The surface covered by the binder spanned a helix, a nearby strand and the N-terminus of its target, a nucleotidyltransferase domain-containing protein from Candidatus Nanohaloarchaeota archaeon SVXNc. Nonpolar side chains lay there among charged ones. All structures and binding outcomes here were computed, and none was measured.

Target sequence: MIKDLTKTEREVLDYFVRTPEEIHVRGLSKKIEVPYSSTRSALNGLEEKGFLESNKESKMTFYYPTEQRFRKAKKVLNLEKLEQSKVSEFLEKELKPEAVVLFGSYLDGRDRAESDIDIAVIGGREKRLDLTSFEKELGRKIQLTRIEDLGNENEEFKNTLANGMVLAGYLDVTS

Starting binder, a 64-residue minibinder: MTEEEELEALKEEAREEGVPYEEFVEDIELLLEEGFSVSFLLRLFRRTRGRGFFRRFRRFFFRR

The predicted pose of the binder on its target:
């Protein structure tokens, strides 16, 4: 799985996490500044492990992320980065919320490089927070949605949160 | 704490919260295999008090 990757394979995986568009071997080699043969070996290895697929057009082979295996890996990497930033711990300690819930594309592994990280905070203290240092570390804006009472939200949004990932506390969506 | 100590803490705390042994041992192994660190799992388990923890991960990562 992810922990069985070589160093170069991990570098290539990380590239596709932020840049999901297909790329040929020479293009990727230049982007990540790794020699052609090492880049090709890493791409082949990731394809064998199911993270990438390839398509050959003319004399060039293009690689792109798989729908299932790569997206699952991306979900793991996103959650680990979020936890390493300690933003969930910060929100819990500063706001004392009923729940902190991750949702949206970052949770689903469908995020792009410019996508926001969608976090809902249910209940807790009314307090202004500066998330700039977390956003800088994560390379993304954090879209923080403050919800005083979940019962006041429409059913569609409540369903979105119910299908989210609870990062702190407990989410009670019983209707 | 060492990784071994964190893993034992996670197992003990899951047991204390009433999670069936068979359920959490298998799920922990699968989550580590997917690439999560023990430290991640332990910290998240504690912040959520273990409530629905393994059920949520099964929904997002193992249902296919």

Every mutation was made in the binder, and each design was built from and compared with the baseline, the best design up to that point.

The first design paired p.Leu44Tyr with p.Thr48Asp in helix 3, where Leu44 had rested on the target's Leu167 and Thr48 on its Val166 and Ala168. Predicted affinity fell sharply. Neither new residue kept a steady contact. A bulky ring and a carboxylate may both suit this nonpolar strand poorly, though their effects were not separated.

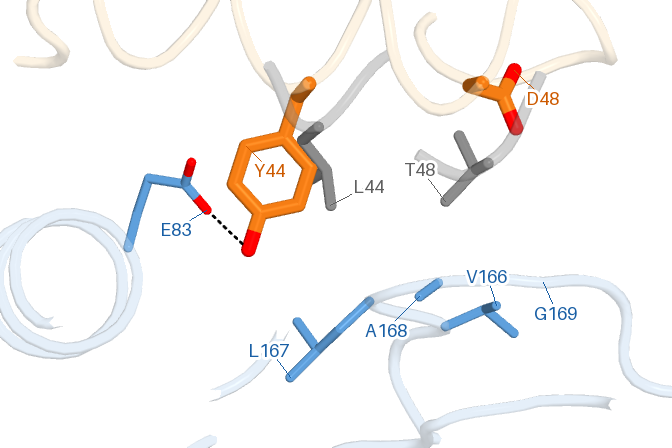
The site of p.Leu44Tyr and p.Thr48Asp, with old side chains in gray, new ones in orange and target residues, including Val166, Leu167 and Ala168, in blue. Here and below, any dashes link polar atoms that lie close in one sampled model; some don't hold up in repeat predictions, and the text doesn't count them.

Next came p.Glu33Trp, p.Arg56Leu and p.Phe60Leu. Glu33 had grazed the target's N-terminus, while in helix 4 Arg56 had touched target Val166 and Phe60 target Leu107 and Met165. The prediction was essentially level, and the baseline stayed. Trp33 made a backbone hydrogen bond with target Met1, Leu56 met Met165, and Leu60 kept Leu107 while its backbone bonded to target Lys75. Gains and losses may have cancelled.

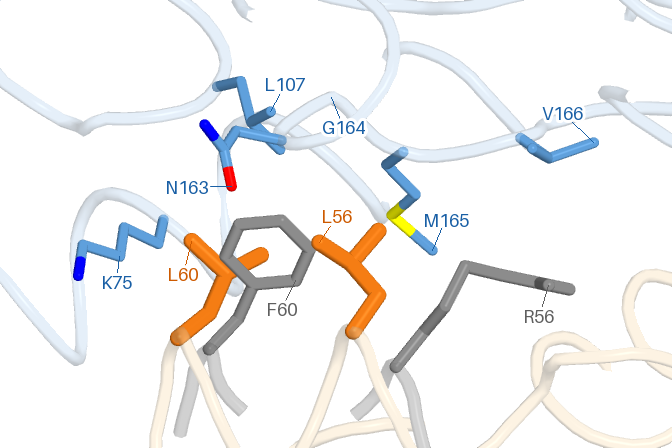
The mutations p.Phe60Leu and p.Arg56Leu beside target Lys75, Leu107, Met165 and Val166.

Another design combined p.Leu32Ile and p.Phe36Lys. The backbone of Leu32, in helix 2, had hydrogen-bonded to target Lys3, and Phe36, in the following loop, had lain against target Val76, Leu79 and Glu80. It came out far behind in the prediction, with no reliable binding position. Placing a charge on that largely nonpolar patch was a plausible cause, although Ile32 could have contributed.

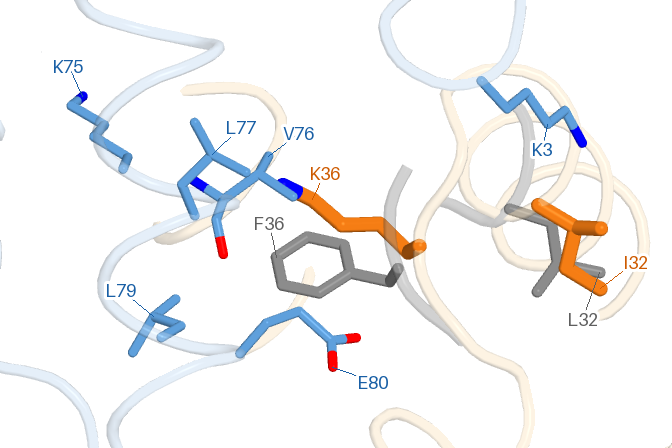
The p.Phe36Lys and p.Leu32Ile variant overlaid on the earlier pose, near target Lys3, Val76, Leu79 and Glu80.

The mutations p.Phe36Gln, p.Phe40Met and p.Arg43Lys all faced the target helix. Alongside Phe36, Phe40 had covered target Leu79, Glu80 and Glu83, and Arg43 had formed a salt bridge with Glu83. Predicted affinity dropped steeply, and the complex could not be modelled with confidence. Removing both aromatic rings probably stripped away much of the packing here.

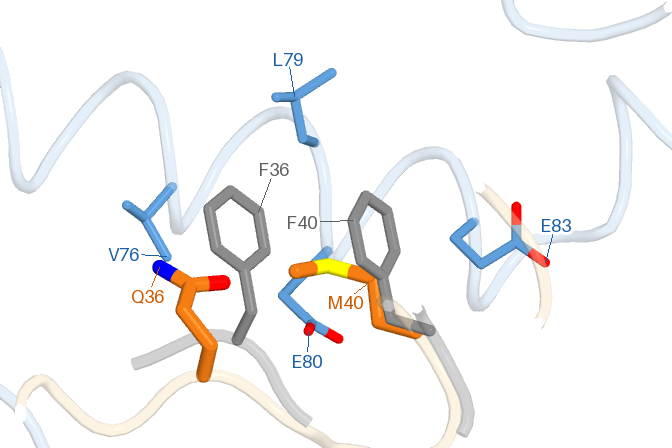
The variant carrying p.Phe40Met and p.Phe36Gln, superimposed on the earlier pose by target Val76, Leu79, Glu80 and Glu83.

With p.Tyr21Glu, p.Glu29Arg and p.Phe61Met, the design changed helix 2 residues that had no steady target contact, along with Phe61 in helix 4, which had touched target Lys72, Lys75, Val76 and Leu79. It came out ahead in the prediction and became the baseline. Met61 lay against Lys72 and Val76, the binder's Phe60 now reached Leu79, and Glu21 and Arg29 stayed off the interface. Flexible methionine may have let its neighbour settle, but no mutation could take sole credit.

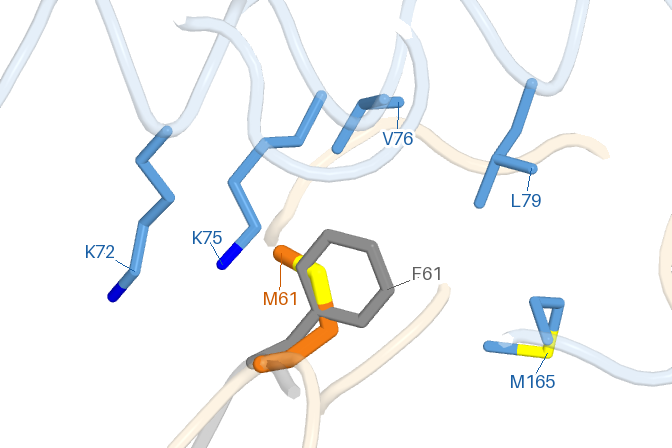
The p.Phe61Met site with target Lys72, Lys75, Val76 and Leu79.

On this baseline, p.Leu32Phe and p.Arg59Pro replaced residues at the margins: Leu32 had brushed target Met1 and Lys3, and Arg59 target Ala162 and Asn163. A large fall in predicted affinity followed, and no dependable pose emerged. Proline lacks the amide hydrogen that a helix needs and may have disrupted helix 4, though the bulkier Phe32 was also suspect.

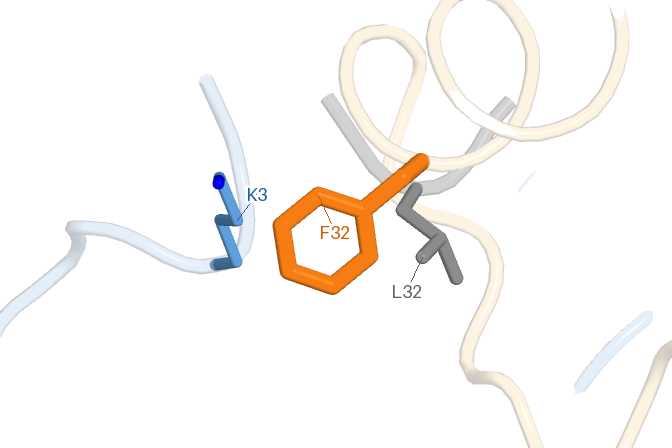
The p.Leu32Phe site next to target Lys3.

Then p.Thr48Ser was joined with p.Phe60Arg. Thr48 had sat on target Val166 and Ala168, and Phe60 against target Lys75, Leu79, Leu107 and Met165. The prediction put this design well behind. Ser48 hydrogen-bonded to the strand's backbone, while Arg60 kept Met165 and bonded to the backbone of target Gly164 but left Leu79 and Leu107. The new polar contacts apparently did not repay the lost nonpolar packing.

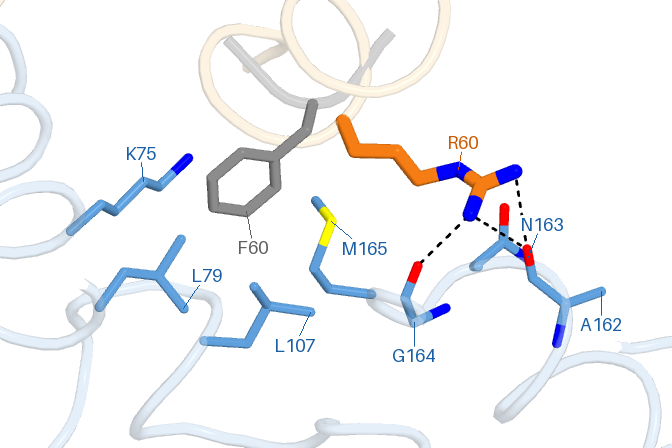
The mutation p.Phe60Arg among target Lys75, Leu79, Leu107, Gly164 and Met165.

The single mutation p.Glu34Thr altered a helix 2 residue that had leaned on target Lys72 and formed a salt bridge with it. Predicted affinity fell a long way. Thr34 only skimmed target Met1, Ile2 and Val76. Short and uncharged, it could not replace the ion pair, which probably explained the loss.

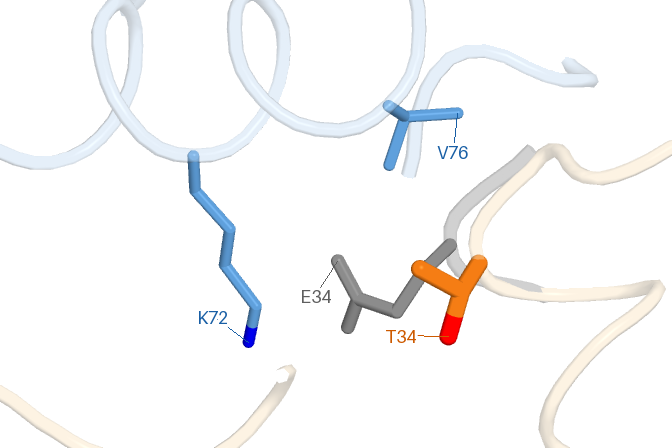
The p.Glu34Thr site with target Lys72 and Val76.

The reversions p.Glu21Tyr and p.Met61Phe left Arg29 in place. Glu21 had made no steady contact, and Met61 had touched target Lys72 and Val76. In the prediction, the design came out behind. Phe61 recovered its old contacts, but Phe60 lost its packing on target Lys75 and Leu79. The adjacent rings may have competed for space, although an effect of position 21 on the binder's fold remained possible.

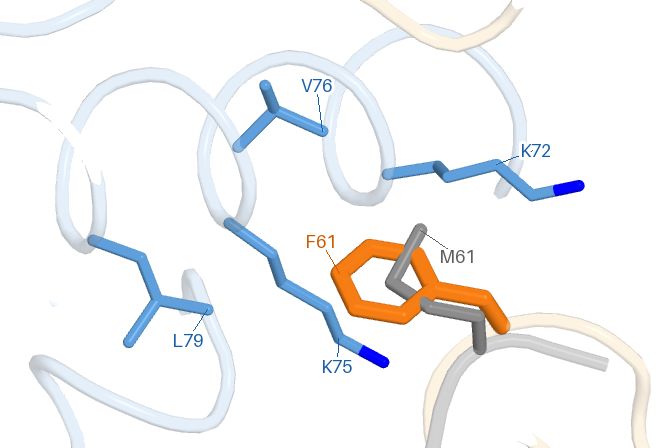
The reversion p.Met61Phe against target Lys72, Lys75, Val76 and Leu79.

In the loop after helix 3, p.Arg51Glu reversed the charge of a residue that had lain on target Tyr170. Predicted affinity declined. Glu51 hardly reached the ring, and a new salt bridge from the binder's Arg63 to target Asp108 did not compensate. Arginine's length and flat, positive tip probably suited the aromatic ring better.

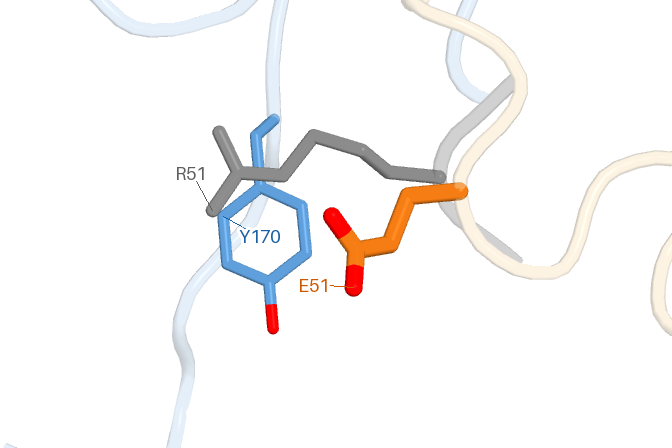
The p.Arg51Glu site beside target Tyr170.

The following design brought together p.Ser37Val, p.Leu44Ala and p.Phe57His. Ser37, in a loop, had hydrogen-bonded to target Glu80, Leu44 had covered target Leu167, and Phe57 in helix 4 had touched target Met165. It trailed far behind in the prediction. Val37 met Glu80 without hydrogen bonds, Ala44 lost its contact, and His57 stayed on Met165. The missing hydroxyl, the shortened side chain and the more polar ring could each have carried a cost.

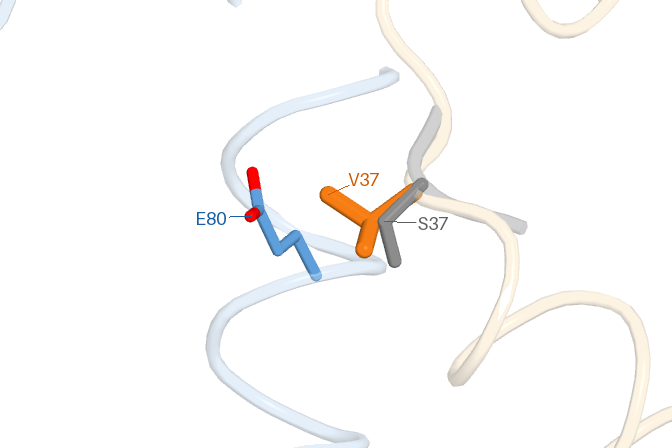
The mutation p.Ser37Val next to target Glu80.

Both p.Arg47Ile and p.Arg51His removed arginines. Arg51 had rested on target Tyr170, while Arg47 in helix 3 had formed a salt bridge with target Glu83, touched Glu89, Glu92 and Ala168, and hydrogen-bonded to the backbone of Leu167 and Gly169. The drop in predicted affinity was large. Ile47 touched only Leu167, and His51 had no steady partner. A short hydrocarbon seemed a poor substitute among these glutamates, though losing Tyr170 probably added to the damage.

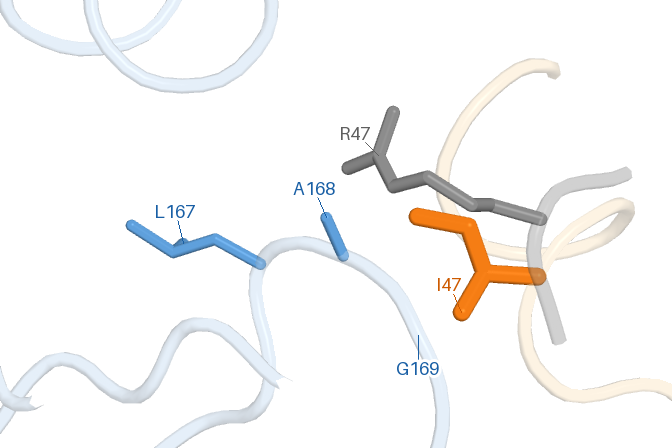
The p.Arg47Ile site by target Leu167, Ala168 and Gly169, with the old binder overlaid on the new pose.

A further design carried p.Glu33Arg, p.Gly35Glu and p.Arg47Val. Glu33 had touched target Met1, the loop residue Gly35 had lain just within reach of target Ile2, Lys3, Val76 and Glu80, and Arg47 had linked the acidic patch to the strand. Predicted affinity plunged, and the binder's placement was uncertain. Losing Arg47's network or crowding the loop might have been responsible.

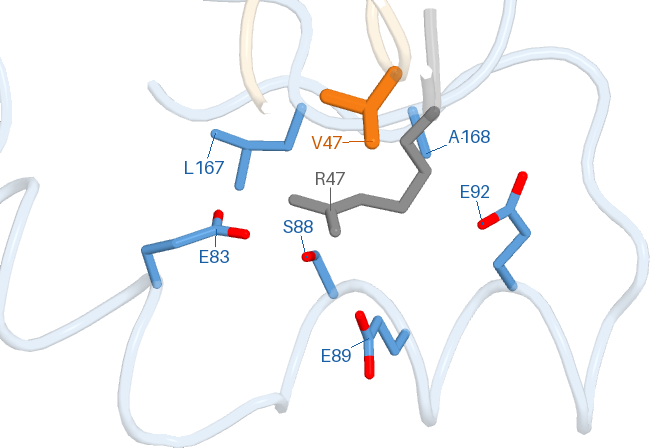
The mutation p.Arg47Val with target Glu83, Glu89, Glu92, Leu167 and Ala168.

Isoleucines were introduced by p.Gly35Ile and p.Phe60Ile. Gly35 had only light contacts, whereas Phe60 had pressed against target Lys75, Leu79, Leu107 and Met165. This design finished far behind in the prediction and gave no trustworthy pose. Either branched side chain might have fitted badly, and this result alone could not say which.

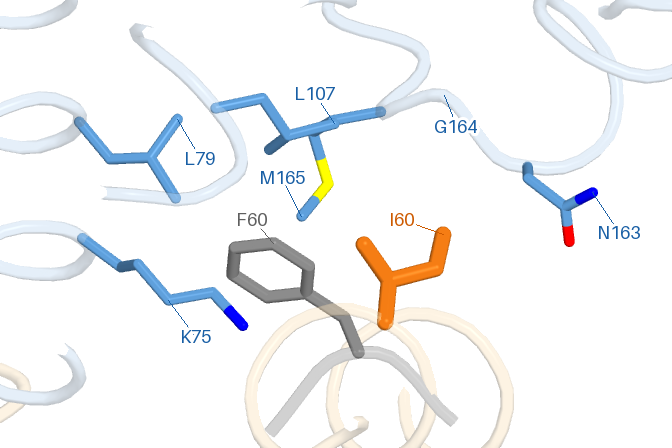
The p.Phe60Ile site in the double mutant, near target Lys75, Leu79, Leu107 and Met165.

Then p.Phe60Ile was made alone, replacing the same ring between the target's helix and strand. Predicted affinity rose, and this became the baseline. Ile60 kept target Leu107 and Met165 and the backbone hydrogen bond to Lys75, while the binder's Arg59 gained contacts with target Asn163 and Gly164. A smaller nonpolar residue may have seated helix 4 better. The result also pointed to Ile35 as the preceding design's problem.

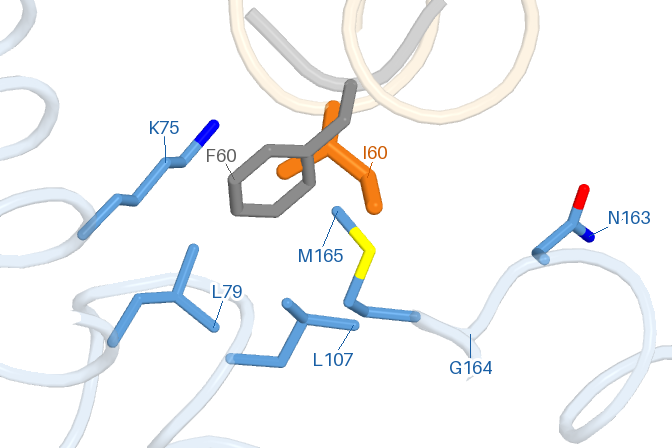
The mutation p.Phe60Ile alone, among target Lys75, Leu107, Asn163, Gly164 and Met165.

With p.Arg51Val, the residue lying on target Tyr170 was changed again. The design came out behind in the prediction. Val51 made no steady contact. Since glutamate had also slipped away from the ring, neither an acid nor a small nonpolar group appeared able to stand in for arginine.

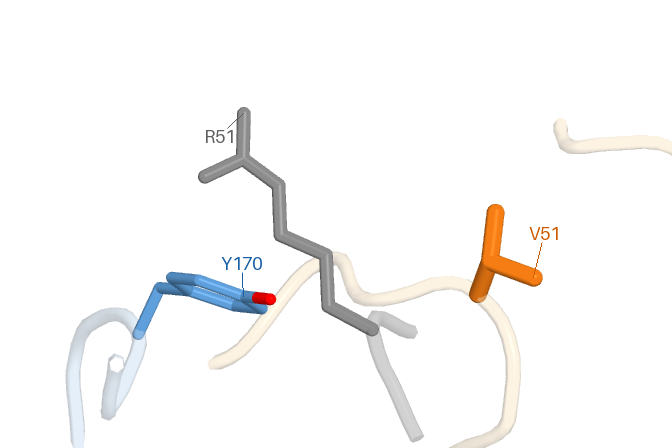
The p.Arg51Val site beside target Tyr170.

The mutation p.Gly35Arg added a long side chain where glycine had sat close to target Ile2, Lys3, Val76 and Glu80. Predicted affinity fell heavily. Arg35 touched target Met1 and formed a salt bridge with Asp4 but came near the like-charged Arg69, and the binder's Phe36 and Ser37 each lost a contact with Glu80. Acidic, nonpolar and basic replacements had all appeared in much poorer designs, suggesting that this loop needed glycine's small size or backbone freedom.

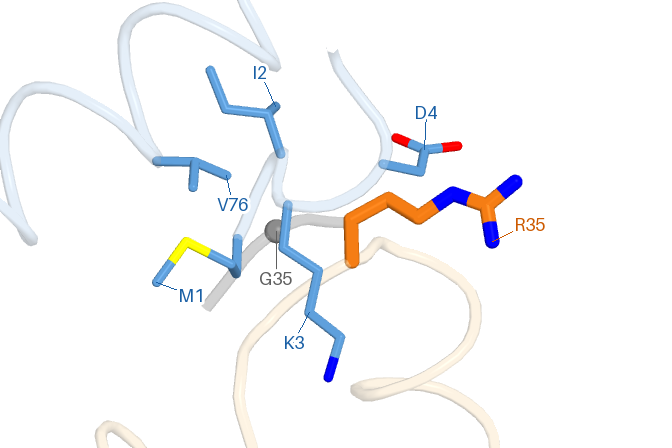
The mutation p.Gly35Arg near target Met1, Ile2, Lys3, Asp4 and Val76.

Next, p.Phe57Leu was combined with p.Arg64Lys. Phe57 had lain on target Met165, and the terminal Arg64 had no steady contact. The design moved ahead in the prediction and became the baseline. Leu57 kept Met165, and Lys64 just brushed target Gln68, Arg71 and Arg110. The binder's Phe53 also reached Met165, and its Arg56 bonded to the backbone of target Ala162 and Gly164. Leucine may have allowed closer packing, but it was never tested alone.

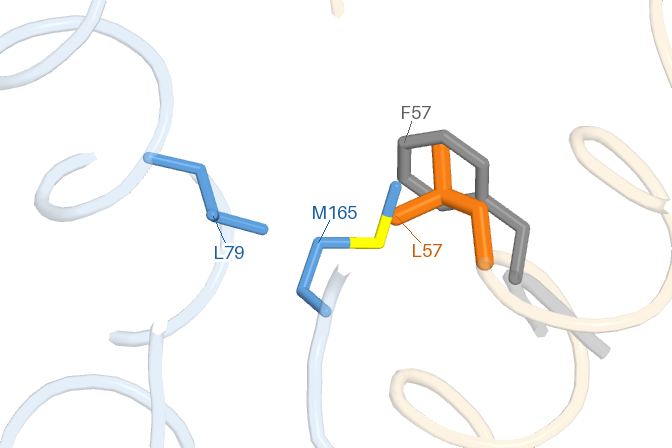
The p.Phe57Leu site with target Leu79 and Met165.

That design was the best overall and came out far ahead of the start in the prediction, with a confidently modelled interface. It carried p.Tyr21Glu, p.Glu29Arg, p.Phe57Leu, p.Phe60Ile, p.Phe61Met and p.Arg64Lys.

Final binder: MTEEEELEALKEEAREEGVPEEEFVEDIRLLLEEGFSVSFLLRLFRRTRGRGFFRRLRRIMFRK

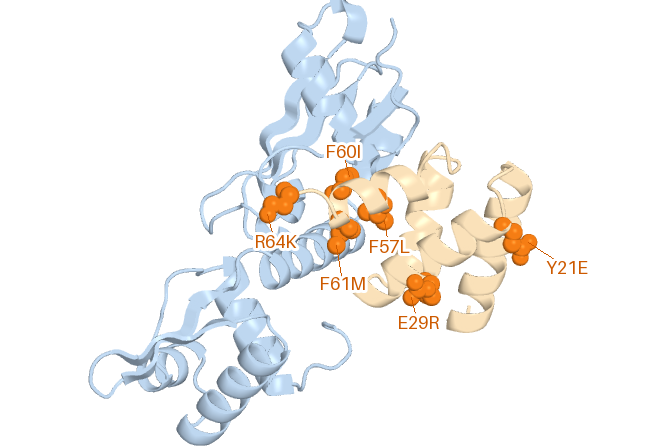
The whole final complex, with the target in pale blue, the binder in pale orange and side chains that differ from the start as orange spheres.

The predictions favored nonpolar cover of the target's helix and strand, bordered by matched polar contacts. The best design kept binder Phe36 and Phe40 over target Leu79 and its neighbours, and binder Leu44 and Thr48 on target Leu167 and Val166. In helix 4 it used the smaller, nonaromatic Leu57, Ile60 and Met61 against the target surface formed by Met165, Leu107 and Val76, though only Ile60 was shown to help by itself.

Around that core, single mutations supported an acid at binder position 34 for target Lys72, glycine at 35, and arginine at 51 for target Tyr170. Combined mutations gave less direct support to binder Ser37 for target Glu80, and to Arg43 and Arg47 for the acidic patch around target Glu83. The predictions argued against a side chain at 35 and, less cleanly, against charges at 36, 48 or 60, a much larger or smaller residue at 44, and proline in helix 4. New hydrogen bonds or salt bridges did not rescue designs that had given up these features.